# Reading an antibody interface on a YxcD family protein

The surface covered by this antibody Fv comprised two helical stretches and nearby loops of a YxcD family protein from Alicyclobacillus, with acidic side chains lying beside a partly hydrophobic patch. All structures and binding effects here were computed with a model, not measured.

Target sequence: MFGRNRRDFELSEPDIADACCDFIANRLGCMPQDVLVQLTFSDEDGFGAEITVRGIREKPMQQLDLIDAIQEYVADRDRFRGGDSGVTHVELQFAEHRGVYAIVQFL

Starting design: VH: EVQLVESGGGLMRPGGSLKLSCAASGFTFSRDNMSWVRQTPEKRLEWVAYIMHNGRVTYYADTEKGRFTISRDNAKNTLYLQLSSLKIEDTAMYYCVRGIPTPFQPSYWGQGTSVTVSS VL: DIKMTQSPSSMYASLGERVTFTCKASQDIQGRLSWFQQRPGKSPKTLIYRANELEDGVPSRFSGSGSGQDYSLTISSLEYEDMGVYFCLQDYLFPWTFGGGTKLELK

A model of the two together, with the target as the first chain:
């Protein structure tokens, strides 16, 4: 299933939301706790997130934004140690009672 | 106004070393991911290196070379590229680049600093 | 590494003409493609990101399209200031790679 230098793991919806908070905070110049994230999925639009910063609705995140946020989040954190390079492939998934989650593979 | 000003280029011989600098202003440098991109005399663009906003993650176009090191000093709003074991094919204009474009953050390119490697 | 192929290497067009540039990736890059313009003597400038999103301040005569491996940049009506070289870039996998560029010259 996996190569010797790869492993898969999953990020839960709370982890993805945290990744999005960090991503938005860094780019908009606020604190992660100022950012509210509501992950979304639909057949028409795919994966995304509604973003609110200090009560103000911001431009929503699209699927590529979520993937960027997850990649940065995982690359920067020791608890995901097990990959060699920090380079990842990310697949977003949806399950009715899990919500949105991600499968992450170190390359 | 966002400004990226590269410096430190020059004329070098093969095997030499050179450290390029990029002074950033007009934005919060410590929040932005940065890259070095070079343009060869044949006008080809080559991505060289990437560094995350906190300096903890770096990527290189050719990790087998081990000749280039990207770094940043967020207190000084400065990005660096250490070039070592220079080769003639490293001759290029070196650009400091802010990020990859996203809807949340536009990219910016500096004016470049020239590196010439010749015998 | 992902190879990006731009052809032709140069083209000639008249003012007011519709011009289309192409860029082909050696594998699916999932829309992670940017277009850059380099006017004579200047540094590159971002036009399009994520295949079809226009960078702020770029004239609306520019548009991007494509998916998978095949991408296009279109100038709906060529203006004198559009002279220069046009590059594509993929940011799907490290190392990020540019196409060889297409030079646009006015007749």
């Amino acid at each position: 299933m996996f190569g010797r230098n790869r492993r898969d793991f999953e990020l839960s919806e709370p982890d993805i939301a945290d990744a999005c908070c960090d991503f938005i905070a860094n780019r908009l110049g606020c604190m992660p706790q100022d950012v509210l994230v509501q992950l979304t999925f639909s057949d028409e639009d795919g994966f995304g997130a509604e973003i609110t910063v200090r009560g103000i609705r911001e431009k929503p995140m699209q699927q590529l934004d979520l993937i960027d946020a997850i990649q940065e989040y995982v690359a920067d954190r020791d608890r995901f140690r097990g990959g060699d390079s920090g380079v990842t492939h990310v697949e977003l998934q949806f399950a009715e009672h899990r919500g949105v989650y991600a499968i992450v593979q170190f390359l | 106004e966002v400004q990226l000003v590269e410096s430190g280029g020059g004329l070098m011989r093969p095997g030499g070393s050179l450290k390029l600098s990029c002074a950033a202003s007009g934005f919060t440098f410590s929040r932005d991911n940065m890259s070095w991109v070079r343009q060869t005399p044949e006008k080809r663009l080559e991505w060289v290196a990437y560094i995350m906003h906190n300096g903890r993650v770096t990527y290189y176009a050719d990790t087998e070379k081990g000749r280039f090191t990207i770094s940043r000093d967020n207190a000084k709003n400065t990005l660096y590229l250490q070039l070592s074991s220079l080769k003639i094919e490293d001759t290029a204009m070196y650009y400091c680049v802010r990020g990859i474009p996203t809807p949340f953050q536009p990219s910016y390119w500096g004016q470049g600093t020239s590196v010439t490697v010749s015998s | 590494d992902i190879k990006m192929t731009q052809s032709p290497s140069s083209m000639y067009a008249s003012l007011g003409e519709r011009v289309t540039f192409t860029c082909k990736a050696s594998q699916d890059i999932q829309g992670r493609l940017s277009w850059f313009q380099q006017r004579p003597g200047k540094s590159p400038k971002t036009l399009i990101y994520r295949a079809n999103e226009l960078e702020d301040g770029v004239p609306s005569r520019f548009s991007g399209s494509g998916s998978g491996q095949d991408y296009s940049l279109t100038i709906s009506s060529l203006e004198y200031e559009d002279m220069g070289v046009y590059f594509c870039l993929q940011d799907y996998l490290f190392p990020w790679t540019f196409g060889g560029g297409t030079k646009l010259e006015l007749k």

Numbering is sequential along each chain. Binder residues are marked VH or VL, and unmarked residues belong to the target.

## Trial 1

Together, VH Phe104 to Tyr and VH Gln105 to Thr left predicted affinity about unchanged. In CDR-H3, the new ring still lay against Phe23, Ile24, Arg27 and Asp65, and hydrogen-bonded to the Lys59 backbone, but lost Met61. The shorter threonine only grazed Arg27, where glutamine had packed. Gains and losses may have cancelled, and the starting design remained the running best.

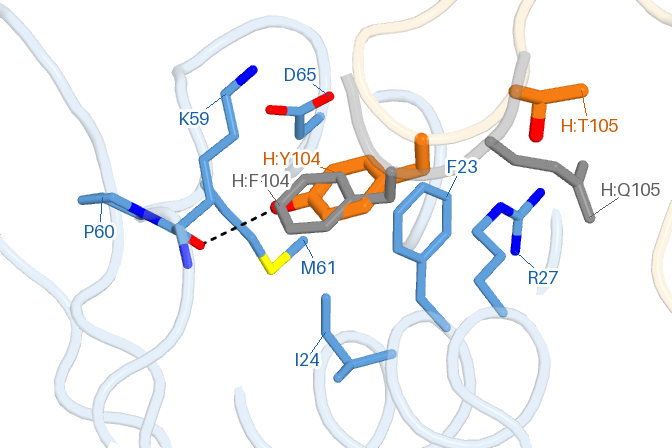
VH Phe104 to Tyr and VH Gln105 to Thr near Phe23, Arg27 and Lys59, with old side chains gray, new ones orange and target residues blue. These views use one predicted model apiece and draw its polar contacts as dashes; the discussion ignores those that don't recur across predictions.

## Trial 2

Given VH Asn54 to His, the variant was expected to fall far short of the running best in binding. The CDR-H2 asparagine had hydrogen-bonded to Asp76. The variant could not be placed reliably, so a poor fit of the bulkier ring was only a guess.

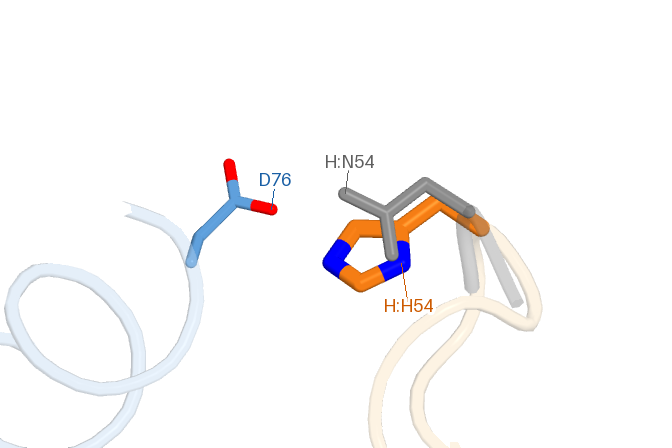
VH Asn54 to His beside Asp76.

## Trial 3

With VH Val57 to Leu, VH Phe104 to Met and VH Gln105 to Arg, predicted engagement faded sharply. The original residues had rested on Ala75, the Phe23 patch and Arg27, respectively. No dependable binding arrangement emerged. Losing the ring or bringing positive charge near Arg27 could have contributed.

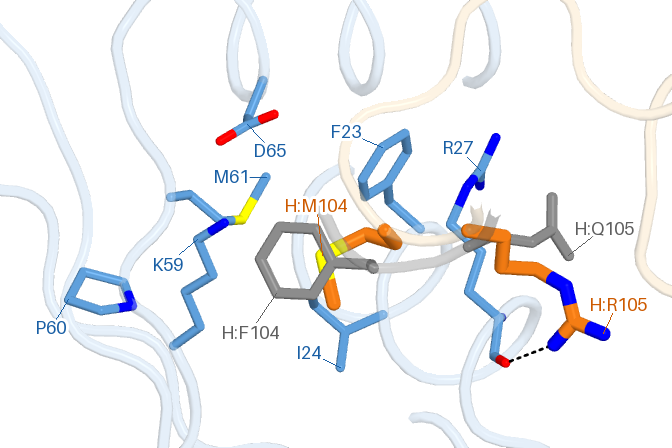
VH Phe104 to Met and VH Gln105 to Arg near Phe23, Ile24 and Arg27.

## Trial 4

Engineered into the running best, VH Thr102 to Asp and VH Phe104 to Tyr tightened predicted binding. Threonine had only brushed Arg27, whereas aspartate formed a salt bridge with it. Tyrosine kept a narrower footprint on Phe23, Ile24 and Arg27, and VH Arg31 lost its packing on Asn26. Charge pairing was a plausible benefit, though neither replacement was tested alone. Both were carried forward.

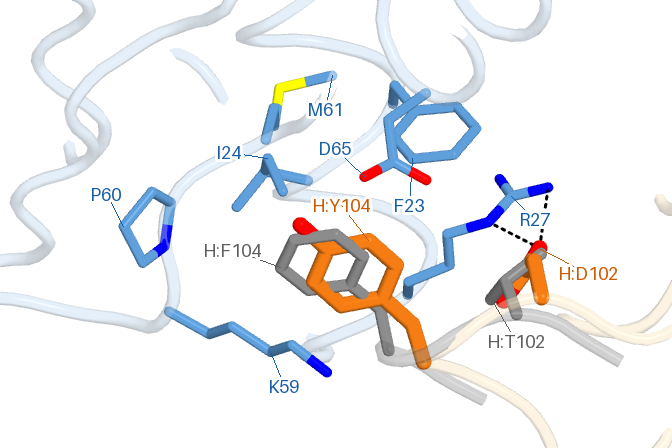
VH Thr102 to Asp and VH Phe104 to Tyr near Phe23, Ile24 and Arg27.

## Trial 5

Incorporating VH Pro103 to Tyr, VH Tyr104 to Phe and VH Gln105 to Thr reduced predicted affinity. The tyrosine packed against Lys59 and Asp65, which proline had only skimmed, and its backbone hydrogen-bonded to Lys59. However, the phenylalanine lost Phe23 and the threonine made no lasting contact. Added bulk may have shifted the loop.

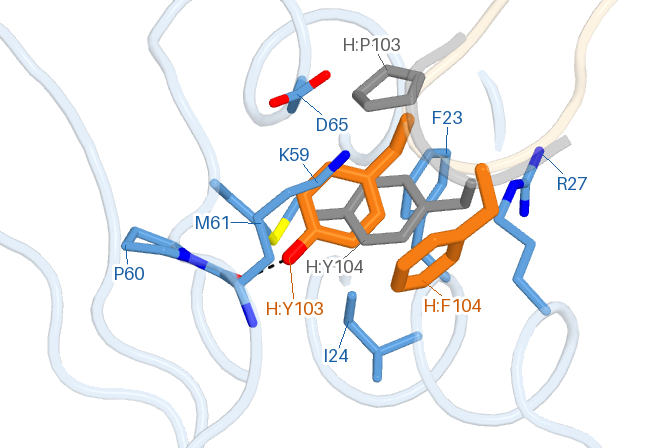
VH Pro103 to Tyr and VH Tyr104 to Phe near Phe23, Lys59 and Asp65.

## Trial 6

Once the binder acquired VH Asn54 to Asp and VL Arg32 to Tyr, the modelled complex was far less stable, with no trustworthy orientation. The first replacement put negative charge where asparagine had bonded to Asp76. The second removed the CDR-L1 salt bridge to Asp68. Either could have been costly on this acidic helix.

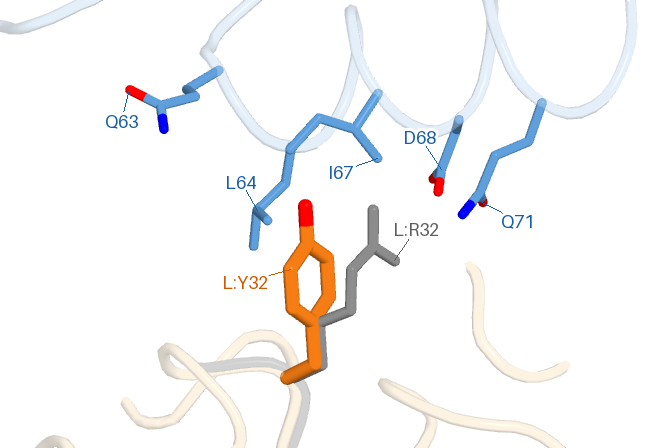
VL Arg32 to Tyr near Leu64 and Asp68, with the variant overlaid on the earlier design's pose.

## Trial 7

On its own, VH Gln105 to Gly lowered predicted affinity steeply. Glutamine had made only glancing contact with Asn26 and Arg27, and glycine made none that persisted. So small a loss did not explain the result. Glycine may have left CDR-H3 too flexible.

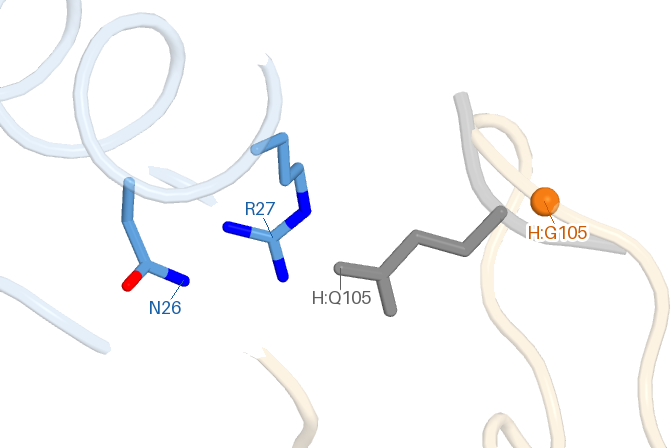
VH Gln105 to Gly near Asn26 and Arg27.

## Trial 8

Given VH Asn33 to Leu, the variant was expected to bind less well than the running best. The CDR-H1 asparagine had hydrogen-bonded to Glu72, while leucine merely grazed Glu72 and Arg27. Other contacts shifted, including a new salt bridge from VH Arg56 to Asp78. A nonpolar side chain probably made a poor partner for the Glu72 carboxylate.

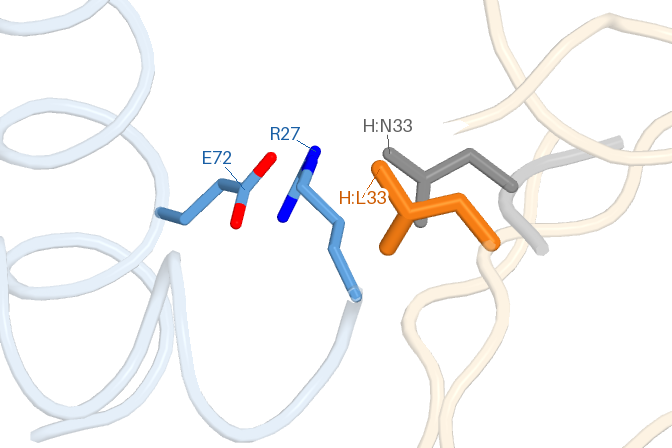
VH Asn33 to Leu near Arg27 and Glu72.

## Trial 9

With VL Tyr92 to Asn, predicted engagement intensified. The CDR-L3 tyrosine had packed against His89 and hydrogen-bonded to it. Asparagine made no stable contact, and VL Leu93 lost its packing on Leu107. These losses did not explain the gain, but the variant became the running best.

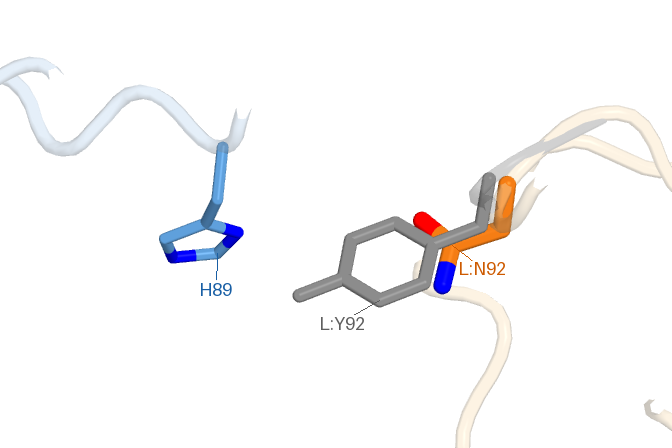
VL Tyr92 to Asn near His89.

## Trial 10

Introduced together, VH Asp32 to Ser, VH Pro103 to Ser and VH Pro106 to Lys tightened predicted binding. Proline at VH 103 had simply packed on Lys59. Serine kept that packing, hydrogen-bonded through its backbone to Lys59 and Asp65, and offered its hydroxyl to Asp65. Unlike proline, it has a backbone NH to donate.

VH Tyr104 gained packing on Lys59, although VH Asp102 drew close to the like-charged Asp65. VH 32 and 106 had no sustained target contact before or after, but could have acted indirectly. All three replacements were carried forward.

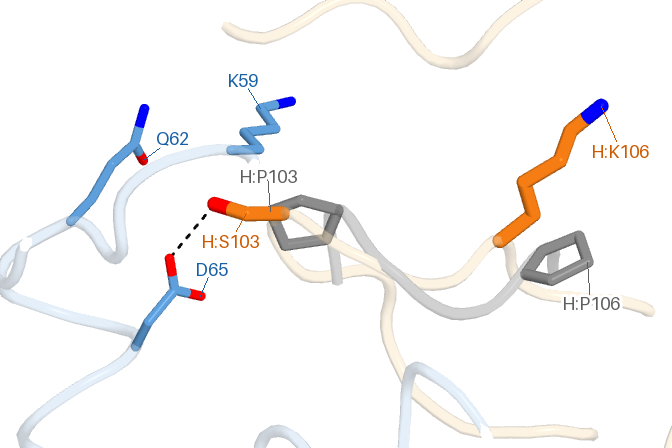
VH Pro103 to Ser and VH Pro106 to Lys, shown with Lys59, Gln62 and Asp65.

## Trial 11

Incorporating VH Asp102 to Lys, VH Tyr104 to Met and VL Arg32 to Phe greatly reduced predicted affinity. These replacements removed the salt-bridge partners of Arg27 and Asp68, along with the ring on the Phe23 patch. The model settled on no reliable placement, and the costs could not be separated.

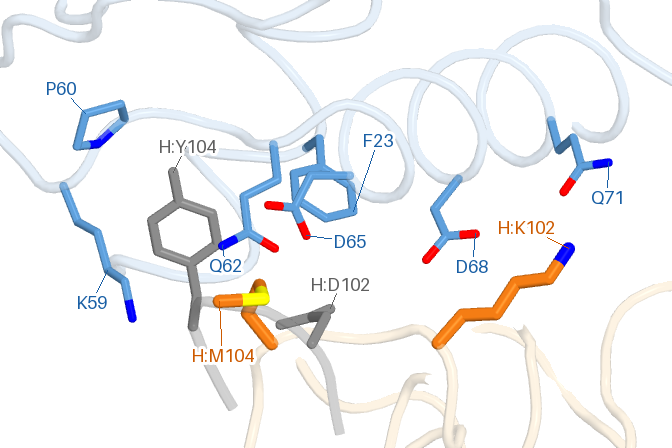
VH Asp102 to Lys and VH Tyr104 to Met near Phe23, Lys59 and Asp65, overlaid on the earlier design's pose.

## Trial 12

With VH Tyr59 to Ile and VL Arg50 to Lys, the modelled complex was less stable. Isoleucine gave up tyrosine's packing on Gly86 and Val87, only brushing Ser85. In CDR-L2, lysine kept Leu64 and the Asp68 salt bridge but lost Asp65, perhaps because it lacks arginine's broad charged head. VH Ser103 also lost its backbone hydrogen bonds.

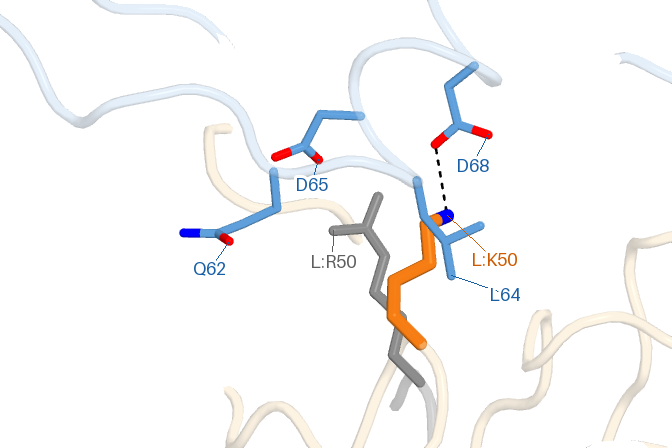
VL Arg50 to Lys near Leu64, Asp65 and Asp68.

## Trial 13

By itself, VH Asn33 to Tyr lowered predicted affinity markedly. Packing on Glu72 took the place of the hydrogen bond, while VH Met52 lost its packing on Glu72 and VH His53 its packing on Asn26. Together with the leucine result, this suggested a need for a compact hydrogen-bond donor.

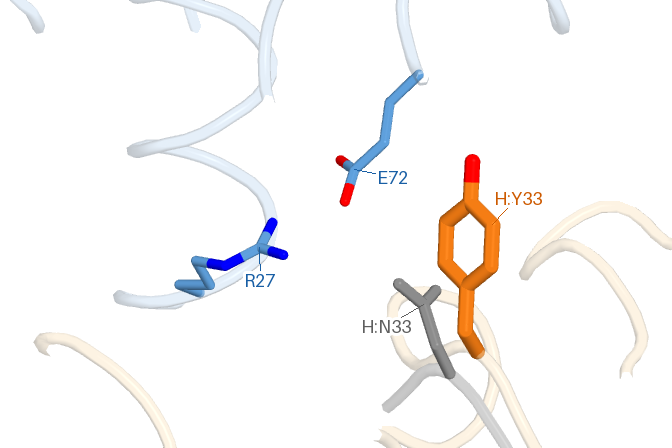
VH Asn33 to Tyr near Arg27 and Glu72.

## Trial 14

Given VH Arg31 to Gln, VH Val57 to Gly and VH Tyr59 to Ser, the variant was expected to trail the running best in binding. Glutamine held Asn26 but lost Ala25 and Gly29. Glycine and serine gave up packing on Ala75, Asp76, Gly86 and Val87. Extra contacts from VH Arg56 to Asp76 and Asp78 apparently did not compensate for the shorter side chains.

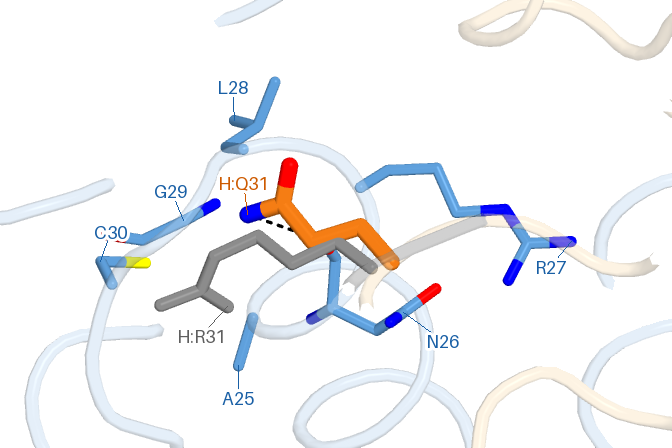
VH Arg31 to Gln near Ala25, Asn26 and Gly29.

## Trial 15

With VH Tyr104 to Asp, predicted engagement faded strongly. Tyrosine had packed against Phe23, Ile24, Arg27, Lys59 and Met61 while hydrogen-bonding to the backbone from Lys59 to Met61. Aspartate only grazed Arg27 and Lys59. Despite those positive neighbours, a small charged group seemed unable to stand in for the ring.

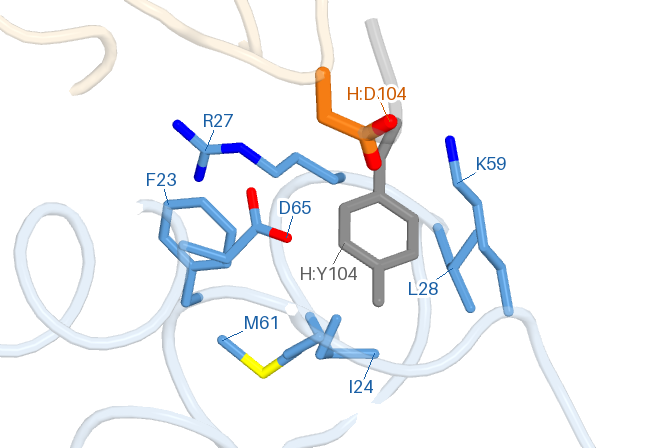
VH Tyr104 to Asp near Phe23, Ile24, Arg27, Lys59 and Met61.

## Trial 16

Engineered into the running best, VH Tyr59 to Thr and VH Ser103 to Ile loosened predicted binding greatly. Threonine lost Gly86 and only skimmed Val87. Isoleucine packed on Lys59 and Asp65 without serine's hydrogen bonds, and VH Tyr104 lost its bond to the Pro60 backbone. Either replacement could have been responsible.

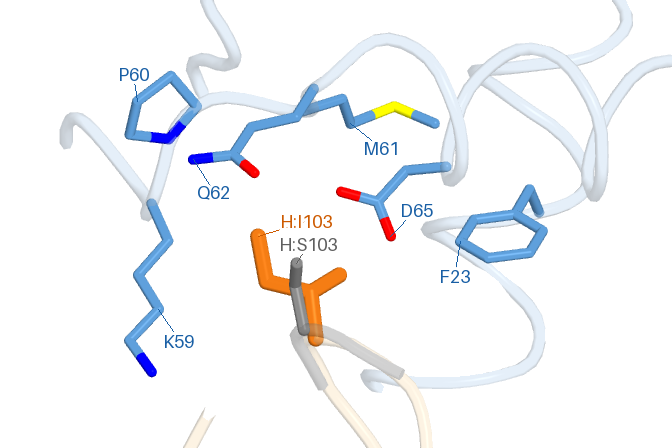
VH Ser103 to Ile near Lys59, Pro60 and Asp65.

## Trial 17

Incorporating VH Arg31 to Met, VH Ser103 to Gly and VL Arg50 to Tyr sharply reduced predicted affinity. Methionine kept only Gly29, and glycine only the backbone bond to Lys59. Tyrosine packed on Gln62, Leu64 and Asp65 but exchanged the salt bridges to Asp65 and Asp68 for hydrogen bonds, which may have suited those charges less well.

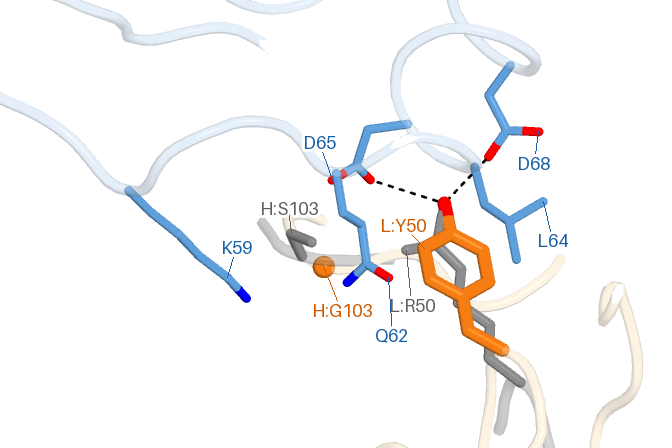
VL Arg50 to Tyr and VH Ser103 to Gly near Lys59, Leu64, Asp65 and Asp68.

## Trial 18

With VH Arg31 to Asn, VH Ser103 to Pro and VH Gln105 to Thr, the modelled complex was less stable. Asparagine bonded to the Asn26 backbone but lost Ala25 and Gly29. Proline kept only its packing on Lys59, and VH Tyr104 lost its packing on Met61. Threonine's closer contact with Arg27 apparently did not make up the difference.

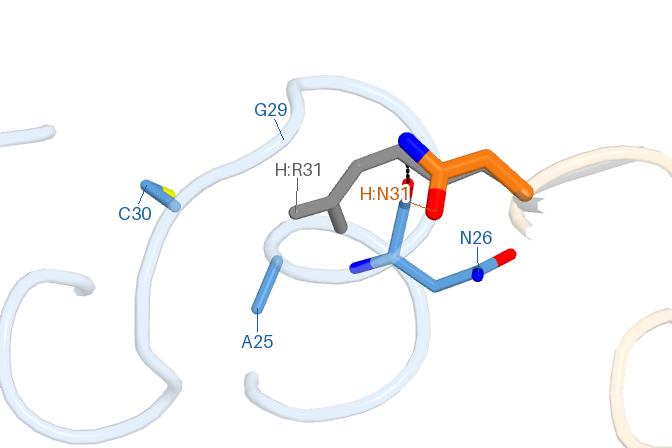
VH Arg31 to Asn near Ala25, Asn26 and Gly29.

## The resulting design

The best design overall came from trial 10. It carried VH Ser32, Asp102, Ser103, Tyr104 and Lys106, plus VL Asn92. It was predicted to bind far better than the starting design, with a confidently modelled interface.

Final design: VH: EVQLVESGGGLMRPGGSLKLSCAASGFTFSRSNMSWVRQTPEKRLEWVAYIMHNGRVTYYADTEKGRFTISRDNAKNTLYLQLSSLKIEDTAMYYCVRGIPDSYQKSYWGQGTSVTVSS VL: DIKMTQSPSSMYASLGERVTFTCKASQDIQGRLSWFQQRPGKSPKTLIYRANELEDGVPSRFSGSGSGQDYSLTISSLEYEDMGVYFCLQDNLFPWTFGGGTKLELK

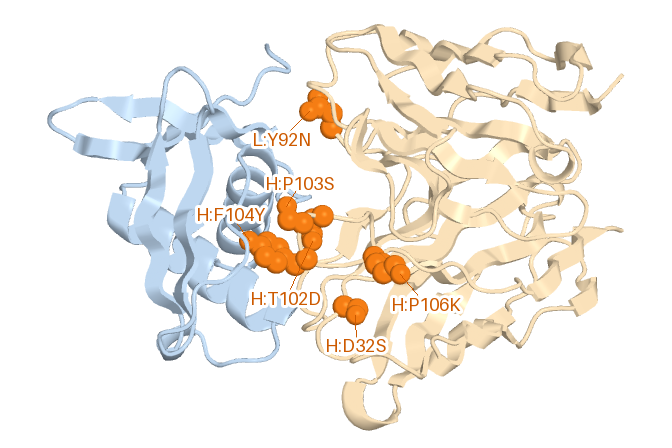
The whole final complex, with the target pale blue, the binder pale orange and side chains that differ from the start as orange spheres.

## What this target wants

The predictions favored an aromatic ring at VH 104 on the Phe23 patch, with acidic VH Asp102 paired to Arg27 and small, polar VH Ser103 bonded to Lys59 and Asp65. Along the acidic helix, they favored compact donors, VH Asn33 for Glu72 and VH Asn54 for Asp76, and arginines at VL 32 and VL 50 for Asp68 and Asp65. VH Arg56 also paired with Asp76, though it was never replaced.

At the edges, the preferred designs kept long VH Arg31 by Ala25 and Gly29, VH Val57 on Ala75, and VH Tyr59 on Gly86 and Val87. Support for these, as for the VL arginines, Asp102 and Ser103 in the binder, came from combined replacements.

Single replacements gave the clearest warnings: the predictions disfavored leucine or tyrosine at VH 33, histidine at VH 54, aspartate at VH 104 and glycine at VH 105. They also preferred asparagine to tyrosine at VL 92, so an extra contact was not always worth keeping.